# A helical minibinder against MAP kinase phosphatase 5

A tyrosine sits on one of the target's helices, with a lysine as its neighbor and a leucine just beyond it in a loop. The target is the catalytic domain of MAP kinase phosphatase 5 from Cantharellus anzutake, and the binder is a 68-residue miniprotein. Every structure and every change in binding discussed here comes from computation, with nothing measured at the bench.

The target sequence: PLSRIAPGLYLGNSTAAEDTRLLQSLGITHVLNVTEELPMVEWAPSMRITLADMAHANLLDTFEDALGFIDLALGDQRDVKAFTNARGILVHCLMGRSRSASIIIAYIMRKYKLNYRAAHTYVHSKRPIIWPNLGFVNQLNLWGEWGCKVDRES

The starting binder: ETEEEKEAKRLIARLSRLIDEVQAFSKAHPGKVTASLRRYDTRLVIAKVAVMFELERLERERRRREAQ

Predicted structure:
Amino acid sequence: PLSRIAPGLYLGNSTAAEDTRLLQSLGITHVLNVTEELPMVEWAPSMRITLADMAHANLLDTFEDALGFIDLALGDQRDVKAFTNARGILVHCLMGRSRSASIIIAYIMRKYKLNYRAAHTYVHSKRPIIWPNLGFVNQLNLWGEWGCKVDRES
Amino acid sequence: ETEEEKEAKRLIARLSRLIDEVQAFSKAHPGKVTASLRRYDTRLVIAKVAVMFELERLERERRRREAQ
Repeated sequence: PLSRIAPGLYLGNSTAAEDTRLLQSLGITHVLNVTEELPMVEWAPSMRITLADMAHANLLDTFEDALGFIDLALGDQRDVKAFTNARGILVHCLMGRSRSASIIIAYIMRKYKLNYRAAHTYVHSKRPIIWPNLGFVNQLNLWGEWGCKVDRES
Repeated sequence: ETEEEKEAKRLIARLSRLIDEVQAFSKAHPGKVTASLRRYDTRLVIAKVAVMFELERLERERRRREAQ
């Protein structure tokens, strides 16, 4: 239901998102909901990324907002004023296998300068059930080819 | 920048070179990519990320000291 990918960074399913007491005990202060169908949590700062788990859904267009929210939640470690307390974020979708996993992979790729294969390998080692759909895989490879920047053409 | 940060950066560079070598071999010789080689590649990636986490912690700690 819930996997820790990095310090403060968690990937999970809908059951994890509903377990408020667990999330609070882990120090999670922000929730990123990567679905069009699931309700938003009310007890914490949260953002919705409206995304269907379909190969033709535009994952790349979500990265600016999604990765920005993750950065906000974890604090910019180069900006001392934003860095006051440890924070945590849950990134979830329905199953924690494709939509949210793809966002996590994109974040890991950008932050740690890994190509898709390496980032997927790392995230899979923490959550073996991840299985981004093929369209998302193609878009994540393109993301890596662009140096983890999105050309806002959309 | 501390000596610990410099050492972490050197280790990251070394791990990156090893990962690149494994990937180059795998690309040049796809029929020779064994389960053992894939496990080795996985361990290198995990190690690199772990050191990058430690470097991030060290940089954060230094910046905190400098802001005081």

That tyrosine is the target's Y112. At the start, the binder's helix 2 lies across it and across the target's L114, A118, T121 and Y122, while the binder's Q23 reaches from helix 1 to the target's R117. Each variant makes one substitution in the parent sequence, meaning the best design so far, and is compared with that parent.

## Helix 2 opposite R117

The binder's D41, in helix 2, only grazes the target's R117. Might the D41P variant be expected to bind the target more poorly?

Prediction: Yes, poorer binding is expected, and the variant has no reliable placement on the target. Proline lacks the backbone NH that a helix uses for hydrogen bonding, so it probably disturbs the helix that forms the binding face.

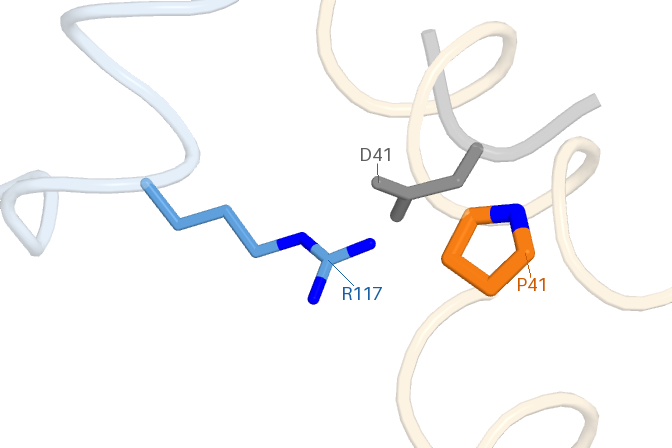
D41P near the target's R117, with the old side chain in gray, the new one in orange and target residues in blue. Dashes in these pictures mark polar contacts in a single prediction; a bond that most other predictions lack is treated as absent in the text.

Now consider D41Y, replacing the same lightly engaged aspartate with an aromatic ring. Is it worth making?

Prediction: Probably, yes. A large gain in binding is predicted. Y41 lies against the target's R117, A118 and T121 and hydrogen bonds to the backbone of A118. Elsewhere, the binder's V45 picks up the target's L114, and its E56 and E59 meet the target's R78. The ring seems to cover surface that aspartate cannot reach, with the hydroxyl holding it in place. D41Y joins the parent sequence.

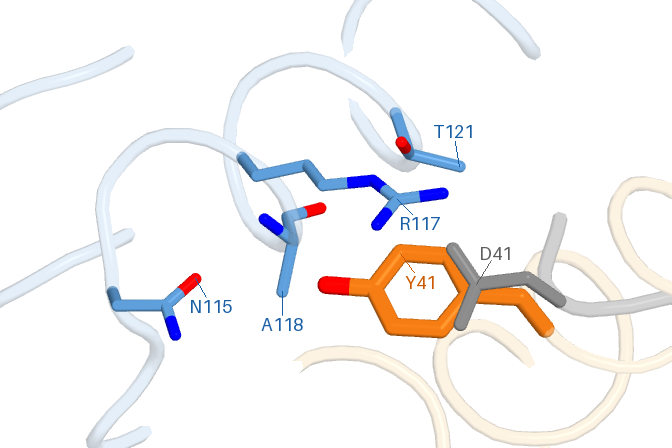
D41Y with the target's N115, R117, A118 and T121.

## The middle of helix 2

One turn along, the binder's V45 rests on the target's L114, A118 and Y122. Does the V45I variant lose or gain affinity relative to the parent sequence?

Prediction: It loses a great deal of modelled affinity. I45 keeps those neighbors and adds T121, and the binder's I46 reaches the target's Y122. However, the binder's Y41 loses its hydrogen bond, and its F53 comes away from the target's A6 and Y112. The space probably fits valine so closely that even one more carbon nudges the helix out of position.

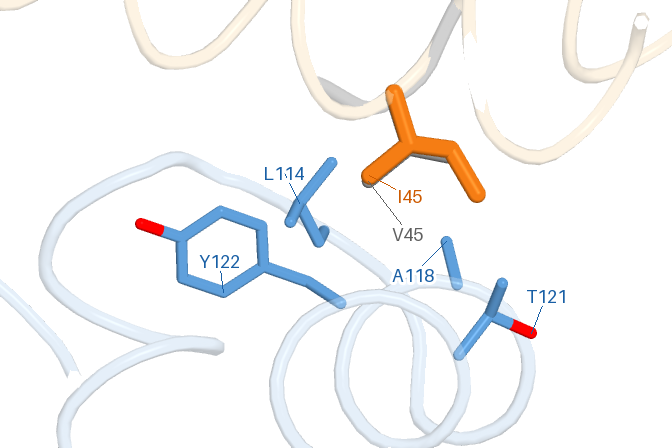
V45I with the target's L114, A118, T121 and Y122.

The binder's M52 leans on the target's Y112. Does M52E bring about stronger binding than the parent's?

Prediction: No, predicted binding weakens sharply, and no dependable complex emerges. Methionine offers the tyrosine ring a flexible, nonpolar surface. A carboxylate there would probably have to shed water without enough in return.

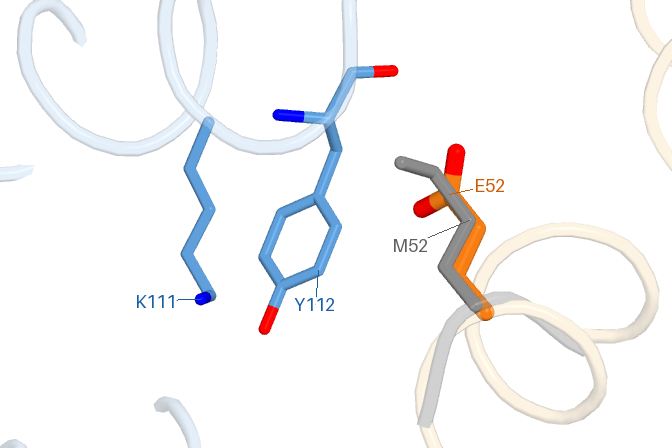
M52E, overlaid on the earlier design's pose, with the target's K111 and Y112.

The binder's V49 touches both of the target's tyrosines at this site, Y112 and Y122. Might V49A be expected to bind more poorly?

Prediction: Yes, much poorer binding is expected, with the binder's position left uncertain. Alanine suits a helix well, but it is probably too small to fill the space against those rings.

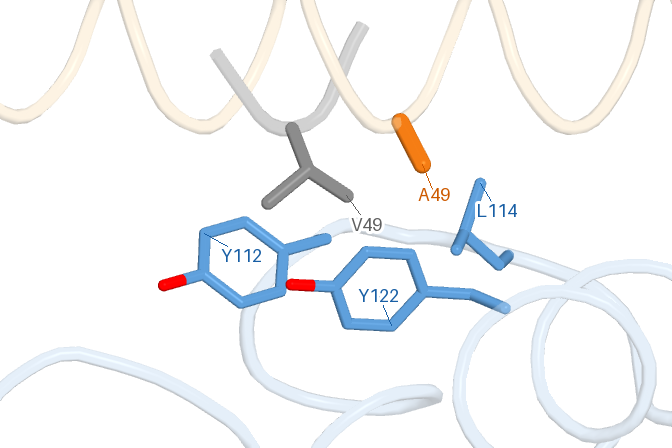
V49A with the target's Y112, L114 and Y122.

## The charged ends of the interface

Farther along helix 2, the binder's E59 lies against R78, in a loop of the target. Would E59L be worthwhile?

Prediction: Probably not; binding is predicted to fall. L59 finds no lasting partner. The binder's E56 and R60 also lose touch with R78, and R60 gives up a hydrogen bond to the backbone of the target's Q77. Glutamate's negative charge may help keep this arginine-bearing loop close.

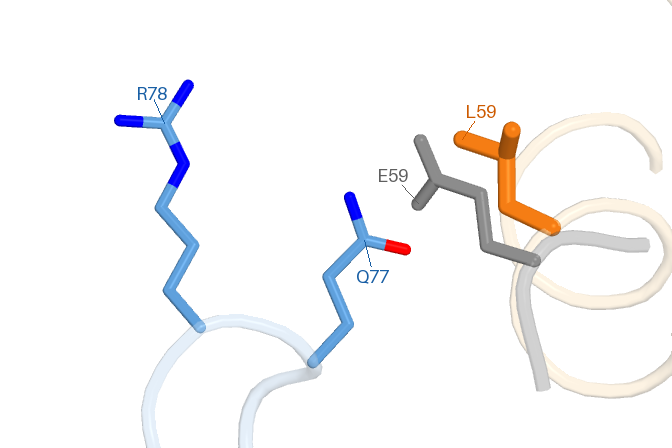
E59L with the target's Q77 and R78.

The binder's E56 forms a salt bridge with the target's K111 and also touches its R78. Does E56R lose or gain affinity?

Prediction: It loses heavily in the model, which finds no convincing way to dock it. The likely cause is that a positive side chain now faces positive target residues where an attraction used to be.

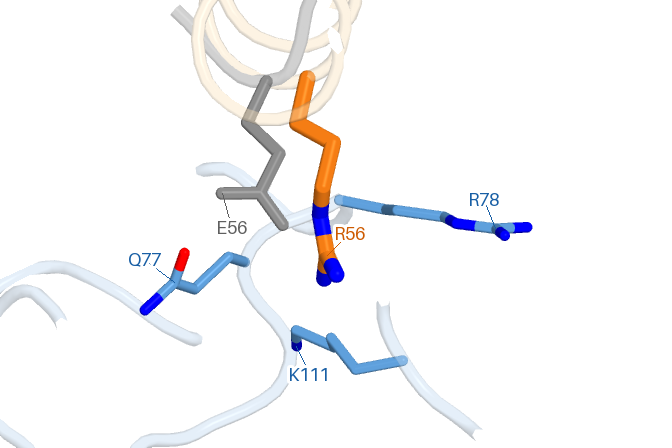
E56R with the target's Q77, R78 and K111.

At the other end of helix 2, the binder's R38 has no consistent contact with the target. Does R38E bring about stronger binding?

Prediction: Yes, stronger binding is predicted. E38 forms a salt bridge with the target's R117. The substitution plausibly helps both by supplying a partner for that arginine and by removing a like charge from its vicinity. R38E is carried forward alongside D41Y.

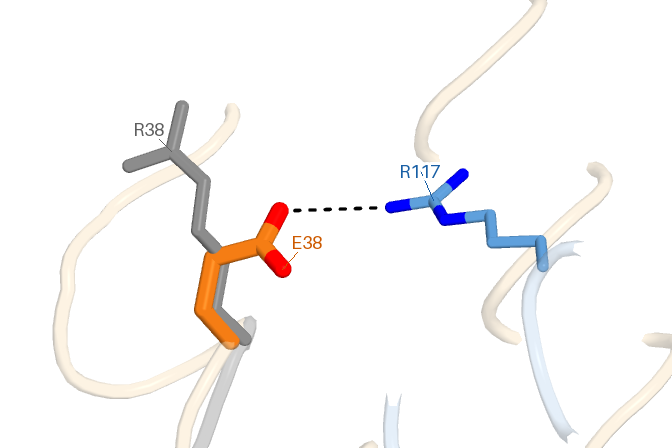
R38E with the target's R117.

Return to the binder's E59, still resting on the target's R78. Might the E59K variant bind more poorly?

Prediction: Yes, poorer binding is expected. K59 holds no stable contact, the binder's R60 loses R78 and its hydrogen bond to the target's Q77, and the binder's R63 loses a salt bridge with the target's D76. Since neutral leucine also does worse, the missing glutamate may matter more than the added positive charge.

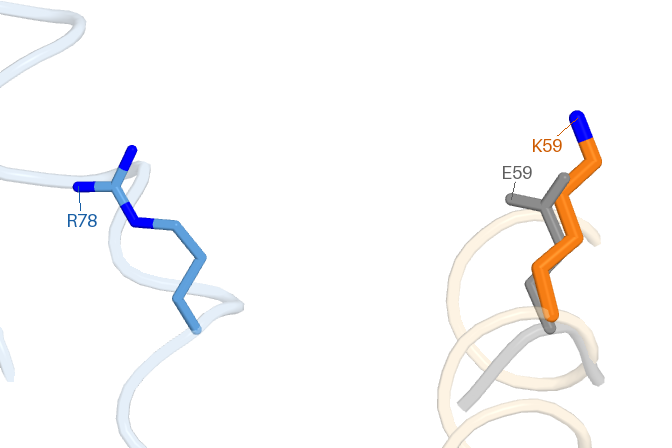
E59K with the target's R78.

The binder's R60 hydrogen bonds to the backbone of the target's Q77 and lies along Q77, R78, D79, V80 and F83. Is R60E worth making?

Prediction: Probably not; a drop in binding is predicted. E60 does not stay in contact with the target. The binder's E59 and R63 part from R78, and the salt bridge from R63 to the target's D76 goes too. Glutamate is shorter than arginine and cannot donate the hydrogen bond, which may explain why the loop is released.

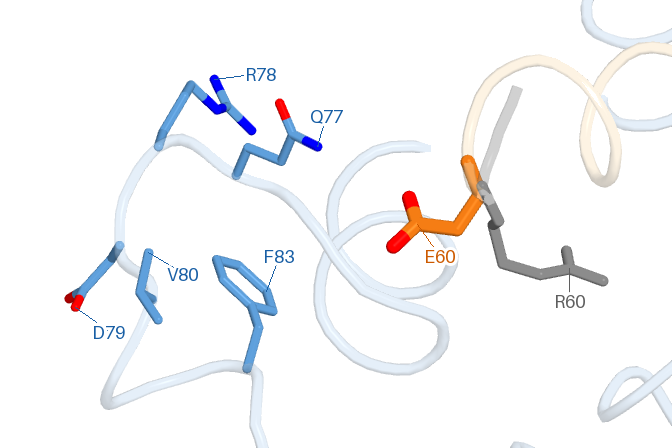
R60E with the target's Q77, R78, D79, V80 and F83.

The parent's E38 pairs with the target's R117. Does E38L lose or gain affinity?

Prediction: It loses predicted affinity. L38 merely brushes R117. Leucine offers neither a charge nor a hydrogen bond acceptor, so this position appears to need a polar group for the arginine's tip.

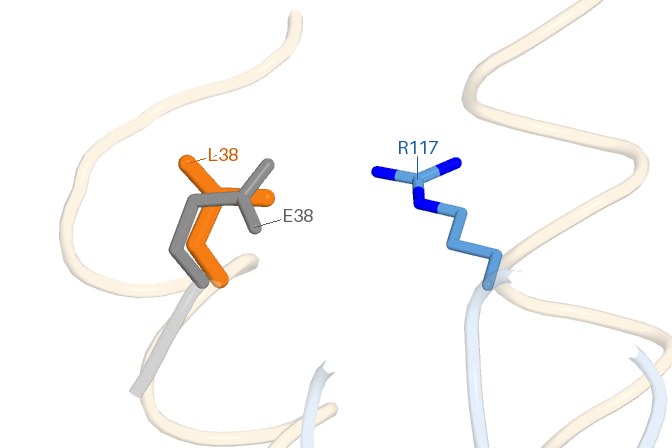
E38L with the target's R117.

Take the binder's E56 again, bridged to the target's K111 and touching R78. Does E56K strengthen binding?

Prediction: No, computed binding weakens greatly. K56 makes only glancing contact with K111, while the binder's E59 loses R78 and its R60 loses the target's Q77. As with arginine, a positive charge is probably repelled here.

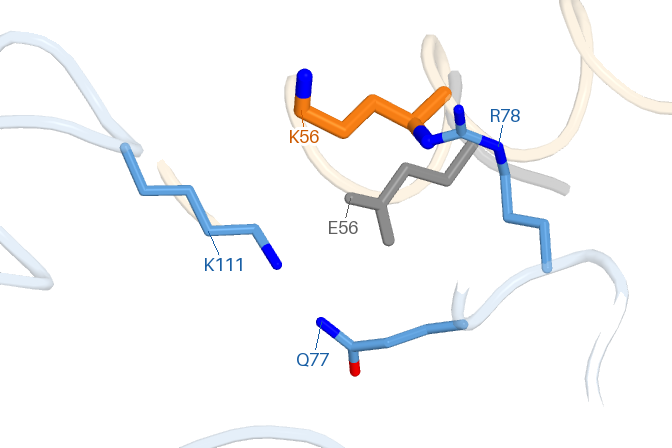
E56K with the target's Q77, R78 and K111.

E38Q keeps the shape of the binder glutamate that pairs with the target's R117 but removes its charge. Might this variant be expected to bind more poorly?

Prediction: No; binding should be similar. Q38 hydrogen bonds to R117, as does the binder's S26, while its Y41 loses contact with the target's T121. Set beside arginine and leucine, this suggests that a hydrogen bond acceptor is enough at position 38, charged or not. The parent keeps E38.

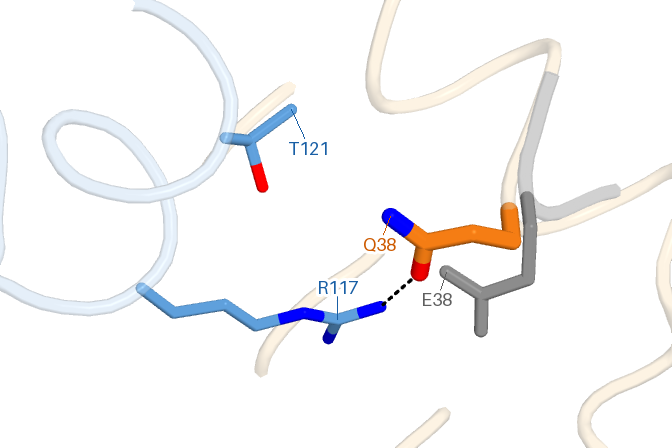
E38Q with the target's R117 and T121.

## The binding face and the loops beside it

Back in the middle of the face, the binder's V45 sits against the target's L114, A118 and Y122. Is V45Y worth trying?

Prediction: Probably not; binding is predicted to fall steeply, and the model cannot settle on a bound arrangement. Both larger residues tried here fare badly, which points to a lack of room. Tyrosine suits position 41, yet one helical turn away it seems to be an obstruction.

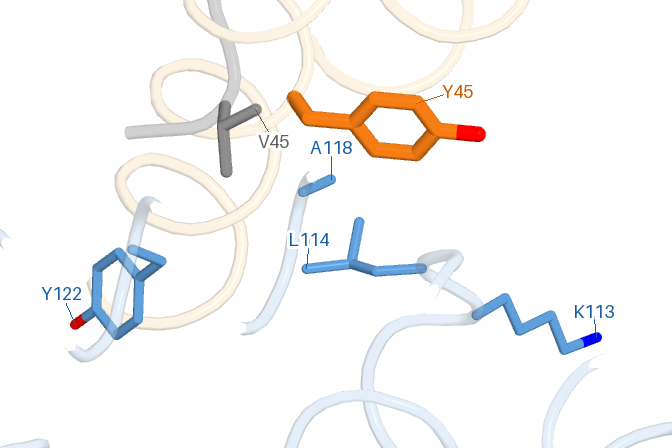
V45Y with the target's K113, L114, A118 and Y122.

E59M puts a long, flexible, uncharged side chain where the binder's glutamate meets the target's R78. Does it lose or gain affinity?

Prediction: It is computed to lose affinity. M59 keeps no regular contact, the binder's R60 stops resting on the target's Q77, and its R63 loses the target's D76 and R78. Leucine, lysine and methionine all fall short, so the carboxylate, rather than bulk, is probably what helps.

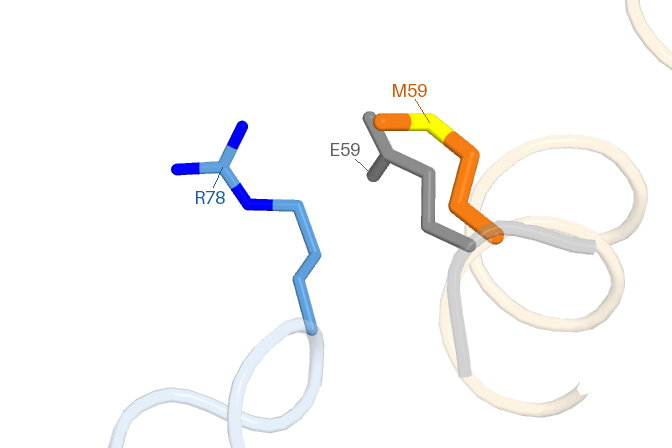
E59M with the target's R78.

E56D shortens the binder side chain that reaches the target's K111 and R78, while keeping its charge. Does it bring about stronger binding?

Prediction: No, modelled binding weakens, though less than with lysine or arginine. D56 has no persistent contact, the binder's E59 and R60 lose R78, and R60 loses its hydrogen bond to the target's Q77. Aspartate seems too short for the salt bridge, so reach matters here along with charge.

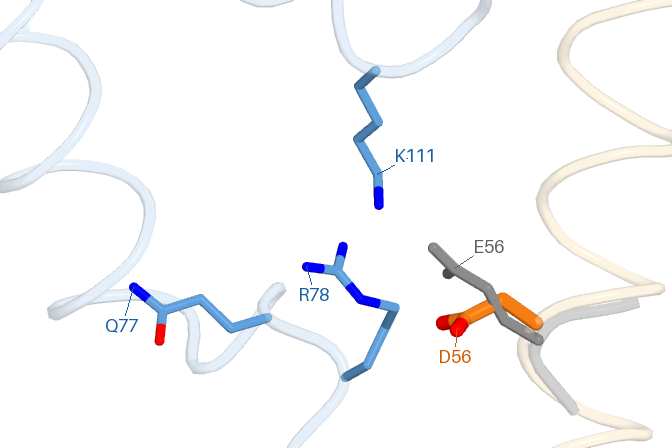
E56D with the target's Q77, R78 and K111.

The binder's K48 hydrogen bonds to the backbone of the target's Y112 and K113 and lies against L114. Might K48V be expected to bind more poorly?

Prediction: Yes, far poorer binding is expected. V48 makes no steady contact, and the binder shifts on the target. Its E56 gains a hydrogen bond to Y112, but its Y41, V45 and E59 lose the target's A118, L114 and R78, respectively. Lysine probably fixes the helix's position by donating hydrogen bonds to backbone carbonyls, which valine cannot do.

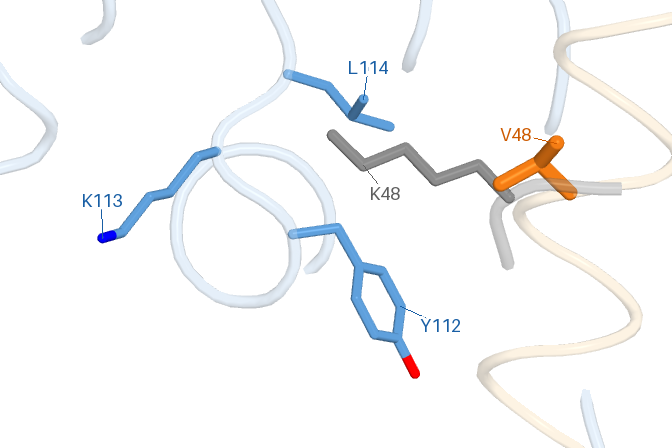
K48V with the target's Y112, K113 and L114.

Near the binder's C-terminus, R64 touches the target's V80. Is R64V worth making?

Prediction: Not for binding; no real change is expected. V64 also touches V80, although the binder's R60 no longer rests on the target's Q77. This peripheral contact appears not to depend on arginine's charge or length. The parent keeps R64.

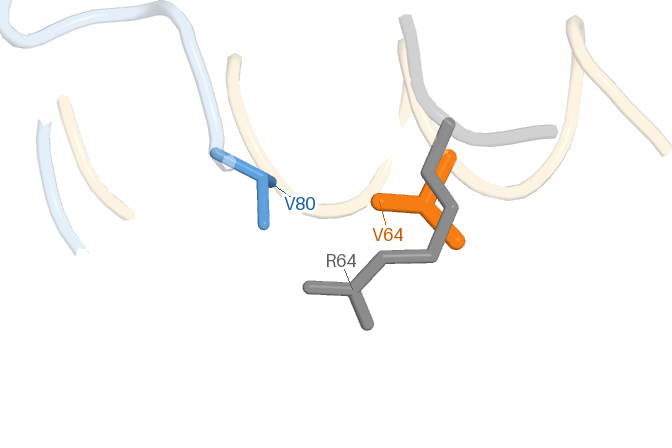
R64V with the target's V80.

The binder's F53 lies against the target's A6, P7 and Y112. Does F53D lose or gain affinity relative to the parent sequence?

Prediction: It gains predicted affinity. D53 leaves A6 and P7 but stays against Y112 and hydrogen bonds to it. The binder's I46 gains the target's Y122, while its E59 and R60 lose R78, and R60 also loses the target's F83. The new hydrogen bond and a small adjustment of the helix may outweigh these losses, although the contacts alone do not settle why. F53D enters the parent sequence.

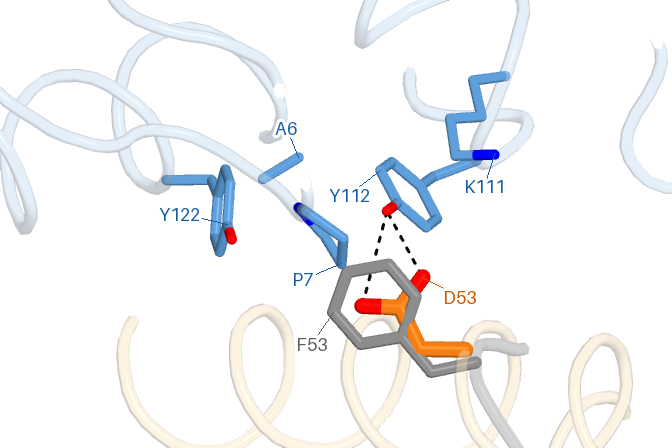
F53D with the target's A6, P7, K111, Y112 and Y122.

## The interface as a whole

The best design carries R38E, D41Y and F53D. It is predicted to bind far better than the starting binder, and its interface is modelled with confidence.

Its sequence: ETEEEKEAKRLIARLSRLIDEVQAFSKAHPGKVTASLERYYTRLVIAKVAVMDELERLERERRRREAQ

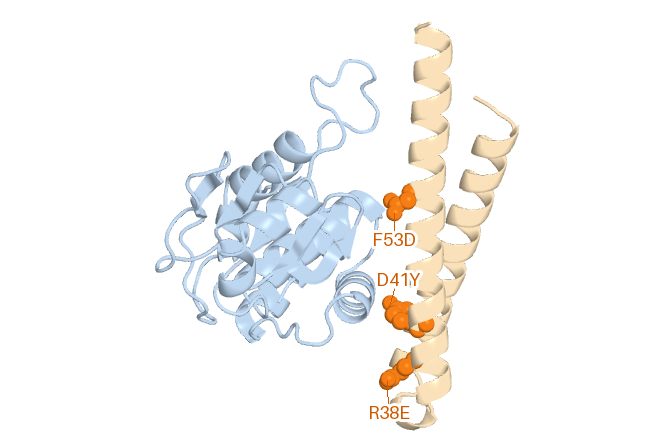
The whole final complex, with the target in pale blue, the binder in pale orange and the side chains that differ from the start as orange spheres.

The predictions favor a helix fitted closely to the target's Y112, L114, A118 and Y122. In the binder, that means valine at 45, where larger residues fare badly, valine rather than alanine at 49, and nonpolar methionine rather than glutamate at 52. Tyrosine at 41 brings the largest predicted gain, covering the target's R117, A118 and T121.

Around this core, the model favors precisely placed polar groups on the binder: K48 for the backbone of the target's Y112 and K113, D53 for Y112, and a full-length glutamate at 56 for K111. An acid beside Y112 is thus favored at position 53 and disfavored at 52.

At the edges, the predictions favor glutamate or glutamine at binder position 38, glutamate at 59 and arginine at 60. These preferences are less secure, because none of those positions holds a steady contact in the final model. Position 64 accepts arginine or valine. What the predictions warn against in the binder is proline at 41, extra bulk at 45, a gap at 49, the loss of the lysine at 48 and a positive charge at 56.